# Reading a Minibinder Interface on a Carbohydrate-Binding Module

A proline in a surface loop of the target lies where the binder's two helices come together. The target is a carbohydrate-binding module family 13 protein from Hydnum rufescens UP504, possibly one domain of it, and the binder is a 72-residue minibinder. All structures and binding changes here are computed by a model rather than measured.

Target sequence: MAPTSVFKNLQSQTVADLDTVSKKFVNGYPLSGHPNQQWILEHDHDDYYFIKNAGFGEYLSIEGDLNKPHDGTRVIGSAQKQSWKVTTDSSPTHRRIFYRNTQFVVDLDRGLAAPGTPIQLWTSGGTPNQAWIFESASI

Starting binder: QPPRSDEPPTPEEEVELYLEAFRKNLAYYKENMDKGSGERLKILAALIRALIEKYKDNPEARKKLEEALKEV

This is the structural model for those sequences.
């Protein structure tokens, strides 16, 4: 059984949440214990994974043209899976999540704790709002 | 692509982020009446009450937040 995790943002302490209202956008939200905040890593190759939402059964993807990511591209749930490179930084507990082999990472807008804060692609800057702690949710 | 400010949000911007989340989830709850959205609404209401305390010296912010809680 693949482990299920919440992705807690280093800066805000909120988690990646596939919005139950839109059923599309991924935002920062306070931890709720519900499956829309729980993610399953399915190994692709090397340090690349497909990332599945346990609540919706959809995959972490991006809005718009899949070949034209840019700063501000929204991160979404989609039936179409994407490969994400999951790395560590200088701290082994901190993960950065790169879109394919690009330098765009999963970014919580300005690291804000407000519920509904957009999660988006942004050029990797090594900042805390782009760092995620994966915590077990399989209990 | 919208520009991103490195500045922290103003009190007005922060309040609007919380109110947007609250009102969207309230409307969803009223339409769906499911347990999960009800529990989320309680979390959001608690956050709004905390924000009222944070902005106790900002009458405009307090008024907007207090008015939103009356919709529940």
């Amino acid at each position: 059984m693949a482990p299920t995790s919440v992705f807690k943002n280093l800066q805000s302490q909120t988690v990646a949440d596939l919005d139950t209202v839109s059923k599309k956008f991924v935002n920062g939200y306070p931890l709720s214990g519900h499956p829309n905040q729980q993610w399953i890593l399915e190994h692709d190759h090397d340090d690349y994974y497909f990332i599945k939402n346990a609540g919706f059964g959809e995959y972490l993807s991006i809005e718009g043209d899949l070949n034209k990511p840019h700063d501000g591209t929204r991160v979404i749930g989609s039936a179409q899976k994407q490969s994400w490179k999951v790395t560590t930084d200088s701290s082994p507990t901190h993960r950065r999540i790169f879109y394919r082999n690009t330098q765009f990472v999963v970014d919580l807008d300005r690291g804000l704790a407000a519920p509904g804060t957009p999660i988006q692609l942004w050029t990797s800057g090594g900042t805390p709002n782009q760092a995620w702690i994966f915590e077990s949710a399989s209990i | 692509q919208p520009p991103r400010s490195d500045e922290p949000p103003t009190p007005e911007e922060e309040v609007e982020l919380y109110l947007e989340a609250f009102r969207k989830n309230l409307a969803y709850y009223k339409e769906n009446m499911d347990k999960g959205s009800g529990e989320r609404l309680k979390i959001l209401a608690a956050l709004i009450r905390a924000l009222i305390e944070k902005y106790k010296d900002n009458p405009e912010a307090r008024k907007k937040l207090e008015e939103a809680l009356k919709e529940v």

That proline is the target's P115, on a face it shares with Y29 and P30. The binder sets both helices against this face, while its N-terminal loop reaches toward the target's D107, D109 and W122. Every mutation is in the binder, and each variant is compared with the current lead, initially the starting design.

## The N-terminal loop

Q: The binder's S5, a loop residue, only grazes the target's R110. Might the S5D variant be expected to bind more poorly?

A: Yes, poorer binding is expected, and the lead stands. An aspartate near an arginine could in principle form a salt bridge, but D5 stays as marginal to R110 as the serine. The contacts do not explain the decline.

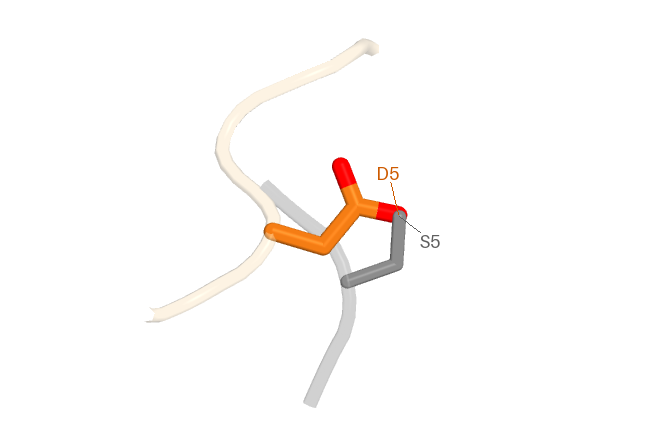
S5D is shown with no target residue near enough to draw; close-ups color the old side chain gray, the new one orange and target residues blue. In every panel, a dashed line is a polar contact in that particular model; the text goes by what most predictions agree on, which may be fewer bonds.

## The helical face

Q: R40, on the binder's second helix, hydrogen-bonds to the target's T20 and rests against it. Does R40N improve predicted binding, or is it a liability?

A: It is a major liability, so R40 stays. The model cannot place this variant on the target with confidence. Asparagine can form hydrogen bonds, but it is uncharged and probably too short to do arginine's job here.

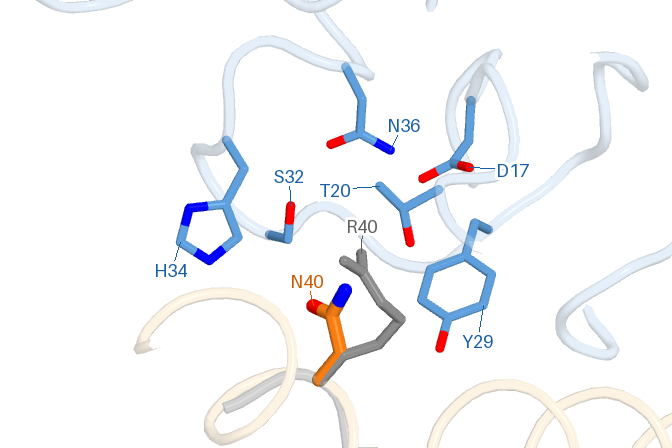
R40N is shown with target residues including D17, T20 and Y29.

Q: L17, on the first helix, lies against the target's A114. Should I expect L17F to boost binding?

A: No, expect a steep decline, and the lead keeps L17. No reliable bound arrangement emerges. Both side chains are hydrophobic, so shape is the likely problem: a rigid ring may not fit where leucine meets this loop.

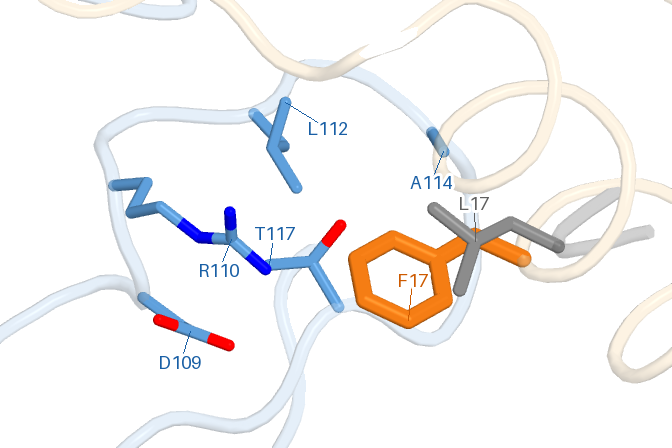
L17F is shown with the target's R110, L112, A114 and their neighbors.

Q: L47, on the second helix, touches the target's P30 and P115. Might the L47F variant be expected to bind more poorly?

A: Yes, far poorer binding is expected, and the mutation is dropped. The model is left unsure how the binder sits. Aromatic rings often stack well on proline, but the space by these two may only accommodate something of leucine's size.

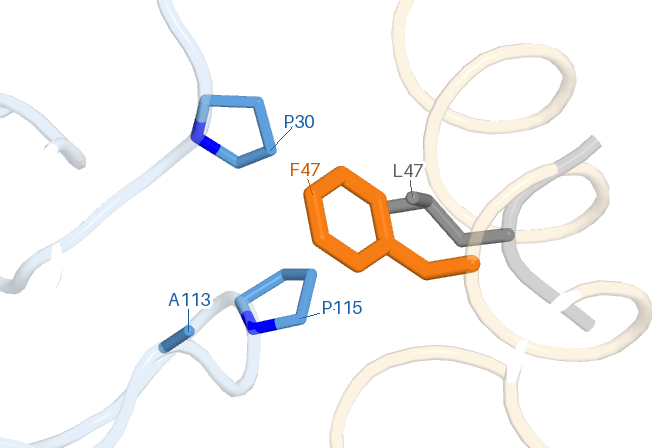
L47F is shown with the target's P30, A113 and P115.

Q: The binder's A21, on the first helix, nestles against the target's P115. Does A21R improve predicted binding, or is it a liability?

A: It is a severe liability, and the lead is unchanged. With no trustworthy complex to inspect, the reason is uncertain. Arginine's long side chain and broad, positive tip may be hard to accommodate beside the proline.

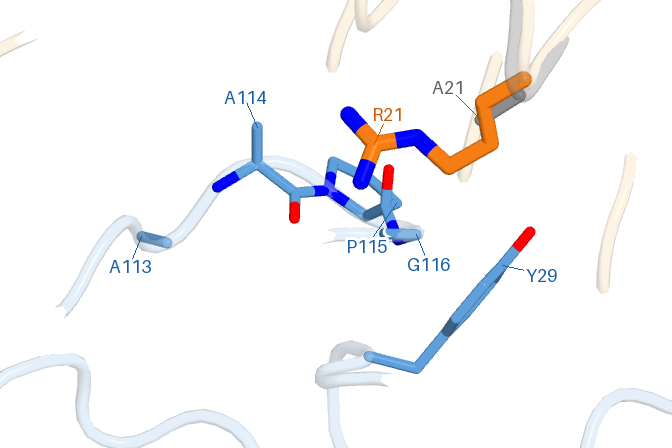
A21R, laid onto the earlier design's pose, is shown with the target's Y29, A114, P115 and G116.

## The edge near the target's V21 and H34

Q: Y28, on the binder's first helix, leans on the target's V21 and hydrogen-bonds to its K23. Should I expect Y28F to boost binding?

A: No, expect essentially no change; the lead retains Y28. Phenylalanine keeps the V21 contact and gives up the bond to K23. That suggests the ring matters more than the hydroxyl.

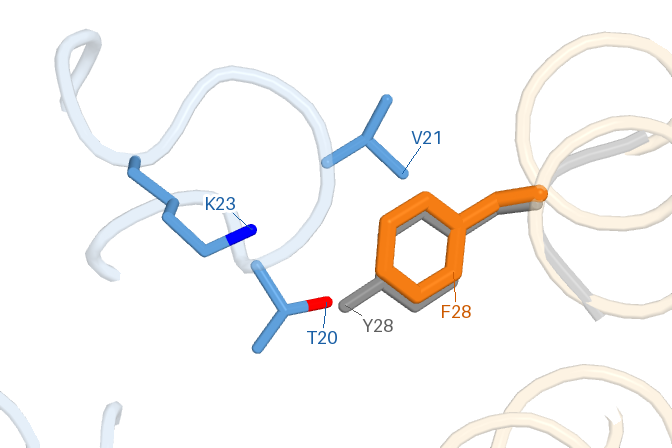
Y28F is shown with the target's T20, V21 and K23.

Q: Y28H gives the same position, beside the target's V21 and K23, a smaller and more polar ring. Might this variant be expected to bind more poorly?

A: Yes, poorer binding is expected, so tyrosine remains. H28 still touches V21, but the K23 bond is gone, and the binder's L47 loses contact with the target's P115. Since phenylalanine does without that bond, histidine's drawback is more likely its smaller, less hydrophobic surface.

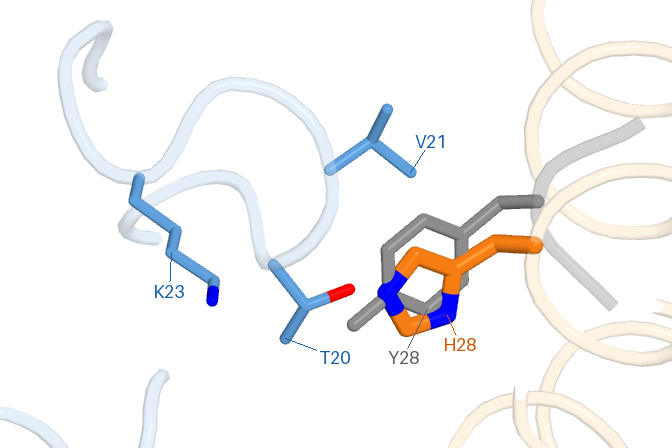
Y28H is shown with the target's T20, V21 and K23.

Q: G36, on the binder's second helix, has no consistent contact with the target. Does G36L improve predicted binding, or is it a liability?

A: It improves predicted binding, and this variant becomes the current lead. L36 rests on the target's H34. Elsewhere, the binder's E39 gains packing against H34, R40 forms a salt bridge with the target's D17, and Q1 touches the target's G72. Leucine adds nonpolar surface and favors a helix more than glycine does, so it may both fill a gap and steady its neighbors.

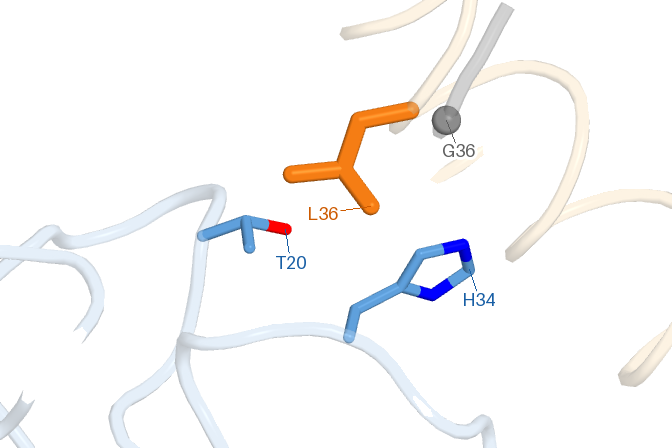
G36L is shown with the target's T20 and H34.

## The second helix along the target's Y29 and P30

Q: The binder's L44 sits against the target's Y29 and P115. Should I expect L44Y to boost binding?

A: No, expect a large decline; L44 is retained. The prediction offers no dependable placement for this variant. Tyrosine probably crowds a snug nonpolar spot, and its hydroxyl might be buried without a partner.

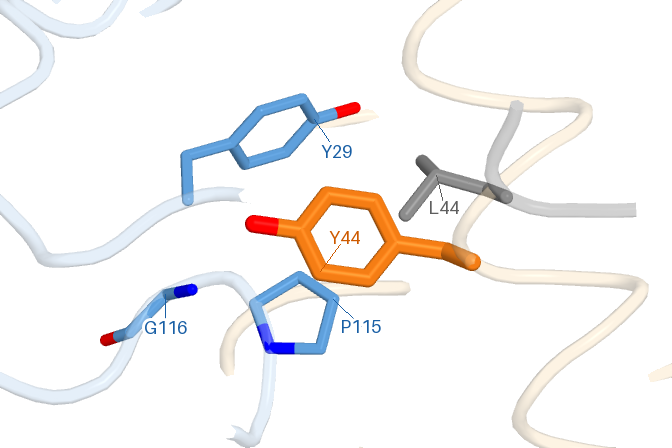
L44Y is shown with the target's Y29, P115 and G116.

Q: In the current lead, R40 pairs with the target's D17, lies against T20 and Y29, and hydrogen-bonds to T20 and, through a backbone contact, to Y29. Might the R40E variant be expected to bind more poorly?

A: Yes, much poorer binding is expected, and arginine stays. E40 only brushes the target's Y29 and N36, the binder shifts, and its Q1 leaves the target's G72. Reversing the charge likely turns attraction to D17 into repulsion. Taken with R40N, this points to a need for both reach and positive charge.

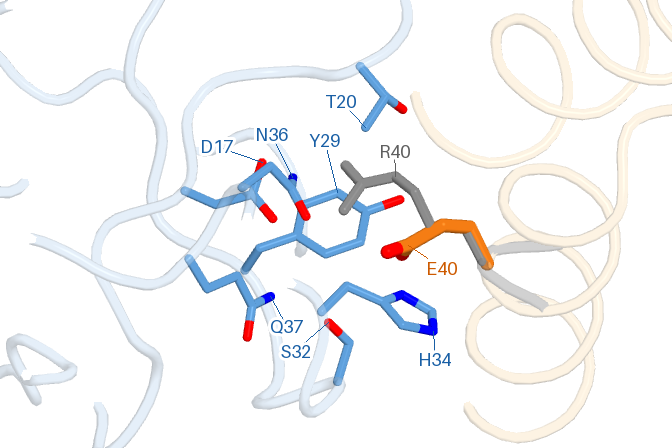
R40E is shown with target residues including D17, T20, Y29 and N36.

Q: L47 still contacts the target's P30 and P115 in the lead carrying L36. Does L47F improve predicted binding in this background, or is it a liability?

A: It is again a major liability and is not kept. Once more the model finds no convincing complex. The gain at position 36 does not rescue it, consistent with a local problem of fit at the prolines.

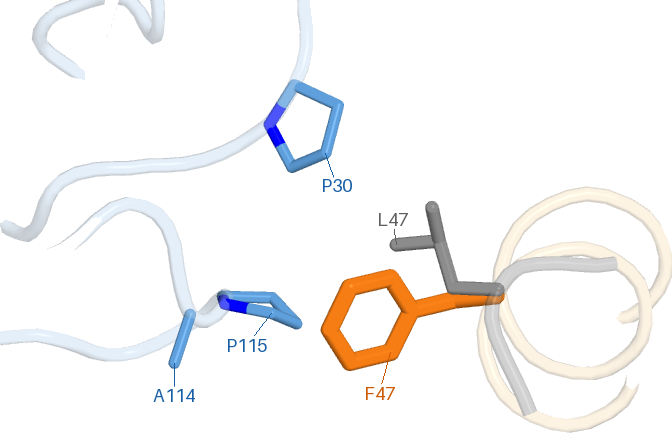
L47F, laid onto the earlier design's pose, is shown with the target's P30, A114 and P115.

## The N-terminal loop and the first helix

Q: R4, in the binder's N-terminal loop, forms a salt bridge with the target's D107 and lies against R110 and W122. Should I expect R4A to boost binding?

A: No, expect a sharp decline, so the lead keeps R4. Alanine makes no lasting contact and the binder moves. Its Q1 loses the target's G72, and its R40 loses the backbone hydrogen bond with Y29. These distant effects suggest that R4 helps position the whole binder.

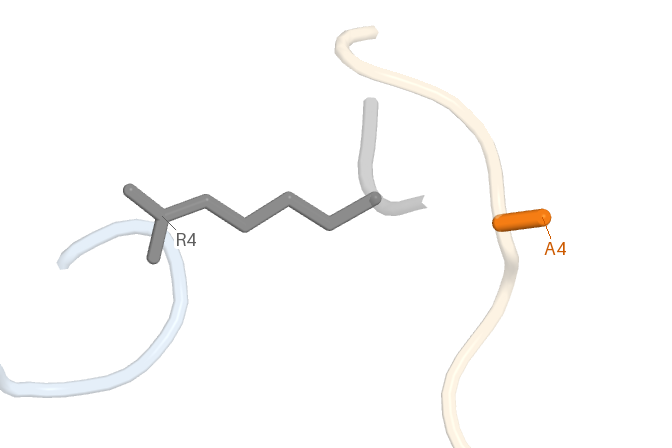
R4A is shown with the old binder laid onto the new pose and no target residue near enough to draw.

Q: The binder's A21 contacts the target's P115, and A21E puts a negative side chain there. Might this variant be expected to bind more poorly?

A: No, it should bind better, and it becomes the current lead, carrying both L36 and E21. Glutamate keeps the P115 contact, rests on the target's Y29 and hydrogen-bonds to it. These additions apparently outweigh a nearby like charge, the target's D19, and the loss of the binder's I43 contact with P30 and R40 backbone bond with Y29. The binder's Q1 also trades the target's G72 for H70.

The position can therefore hold more than alanine. Charge alone, judged by D19, would favor arginine, so glutamate's shorter length and fit with Y29 more plausibly explain why the two differ.

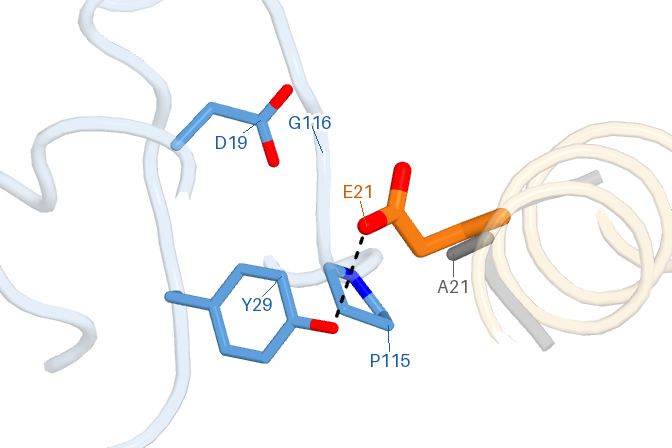
A21E is shown with the target's D19, Y29, P115 and G116.

Q: Q1, at the tip of the binder's N-terminal loop, touches the target's H70. Does Q1K improve predicted binding, or is it a liability?

A: Neither; it is about neutral, and Q1 stays. Lysine finds no steady partner. Chain ends are often mobile, and this contact seems to contribute little.

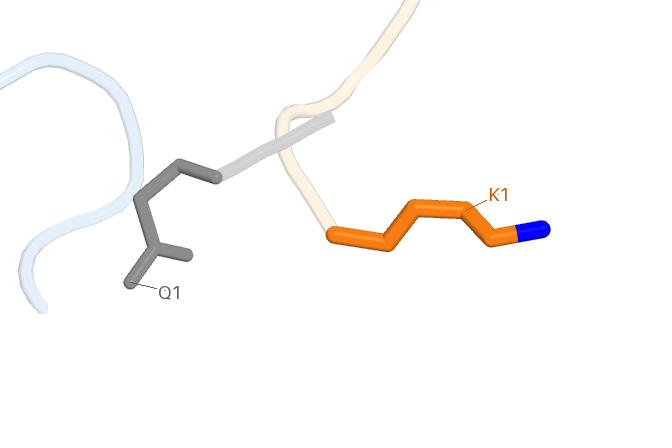
Q1K is shown with the old binder laid onto the new pose and no target residue near enough to draw.

Q: In the current lead, R4 bridges to the target's D107 and D109 while lying against R110 and W122. Should I expect R4K, which preserves the charge, to boost binding?

A: No, expect a large decline; the lead is unchanged. K4 keeps D107 and W122 but loses D109 and R110. The binder's Q1 also leaves the target's H70, and L36 leaves T20 and H34. Lysine's compact amino group probably cannot span both aspartates as arginine's broad, flat guanidinium does.

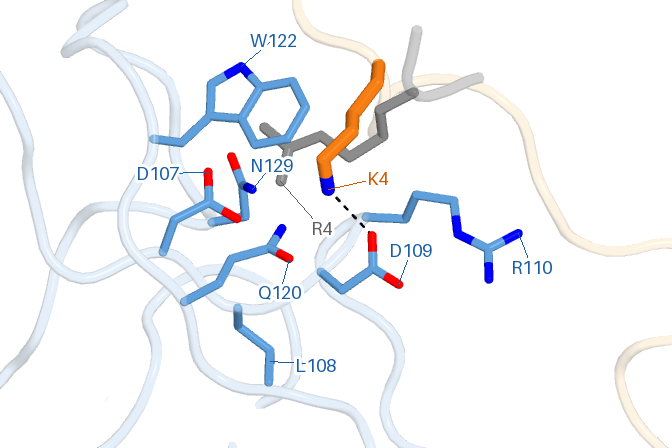
R4K is shown with target residues including D107, D109, R110 and W122.

Q: R4H places a ring at this same site among the target's D107, D109, R110 and W122. Might this variant be expected to bind more poorly?

A: Yes, far poorer binding is expected, and R4 remains. H4 touches only W122, and the same Q1 and L36 contacts disappear as with lysine. Short and usually uncharged, histidine seems able to meet the tryptophan but not to pair with the aspartates.

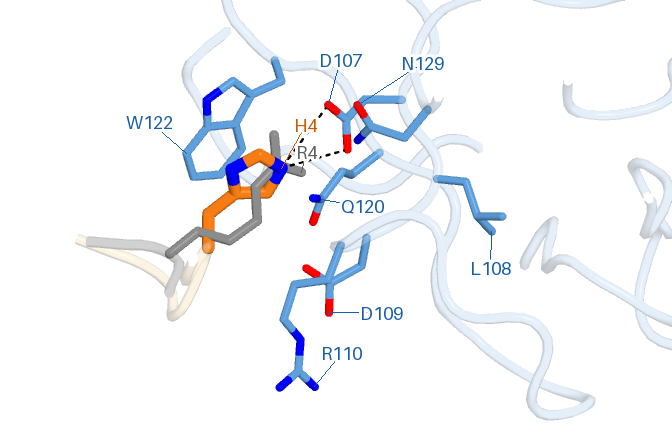
R4H is shown with target residues including D107, D109, R110 and W122.

## What the target wants

The best design overall carries G36L and A21E. It is predicted to bind far better than the starting design, and its interface is modelled with confidence.

Final binder: QPPRSDEPPTPEEEVELYLEEFRKNLAYYKENMDKLSGERLKILAALIRALIEKYKDNPEARKKLEEALKEV

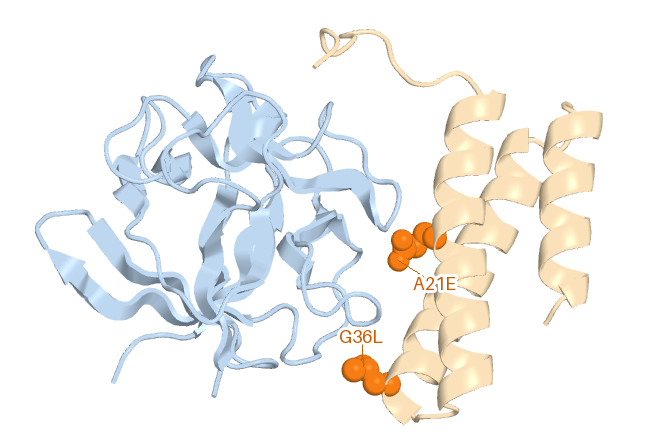
The final complex is shown with the target pale blue, the binder pale orange and the mutated side chains, E21 and L36, as orange spheres.

The predictions favor arginine at two binder positions. R4 engages the target's D107, D109 and W122, where even lysine is a poor substitute. R40 engages the target's D17, T20 and Y29, where a short neutral or acidic side chain fares badly.

Around the target's P30, Y29, A114 and P115, they favor leucine at binder positions 17, 44 and 47, and every aromatic replacement tried there is strongly disfavored. Binder position 28 does suit a large hydrophobic ring against the target's V21, with the hydroxyl optional.

The predicted gains come from giving small residues a side chain that reaches a partner: leucine at 36 for the target's H34, and glutamate at 21 for its Y29. Position 1 tolerates lysine, while arginine at 21, histidine at 28 and aspartate at 5 are best avoided.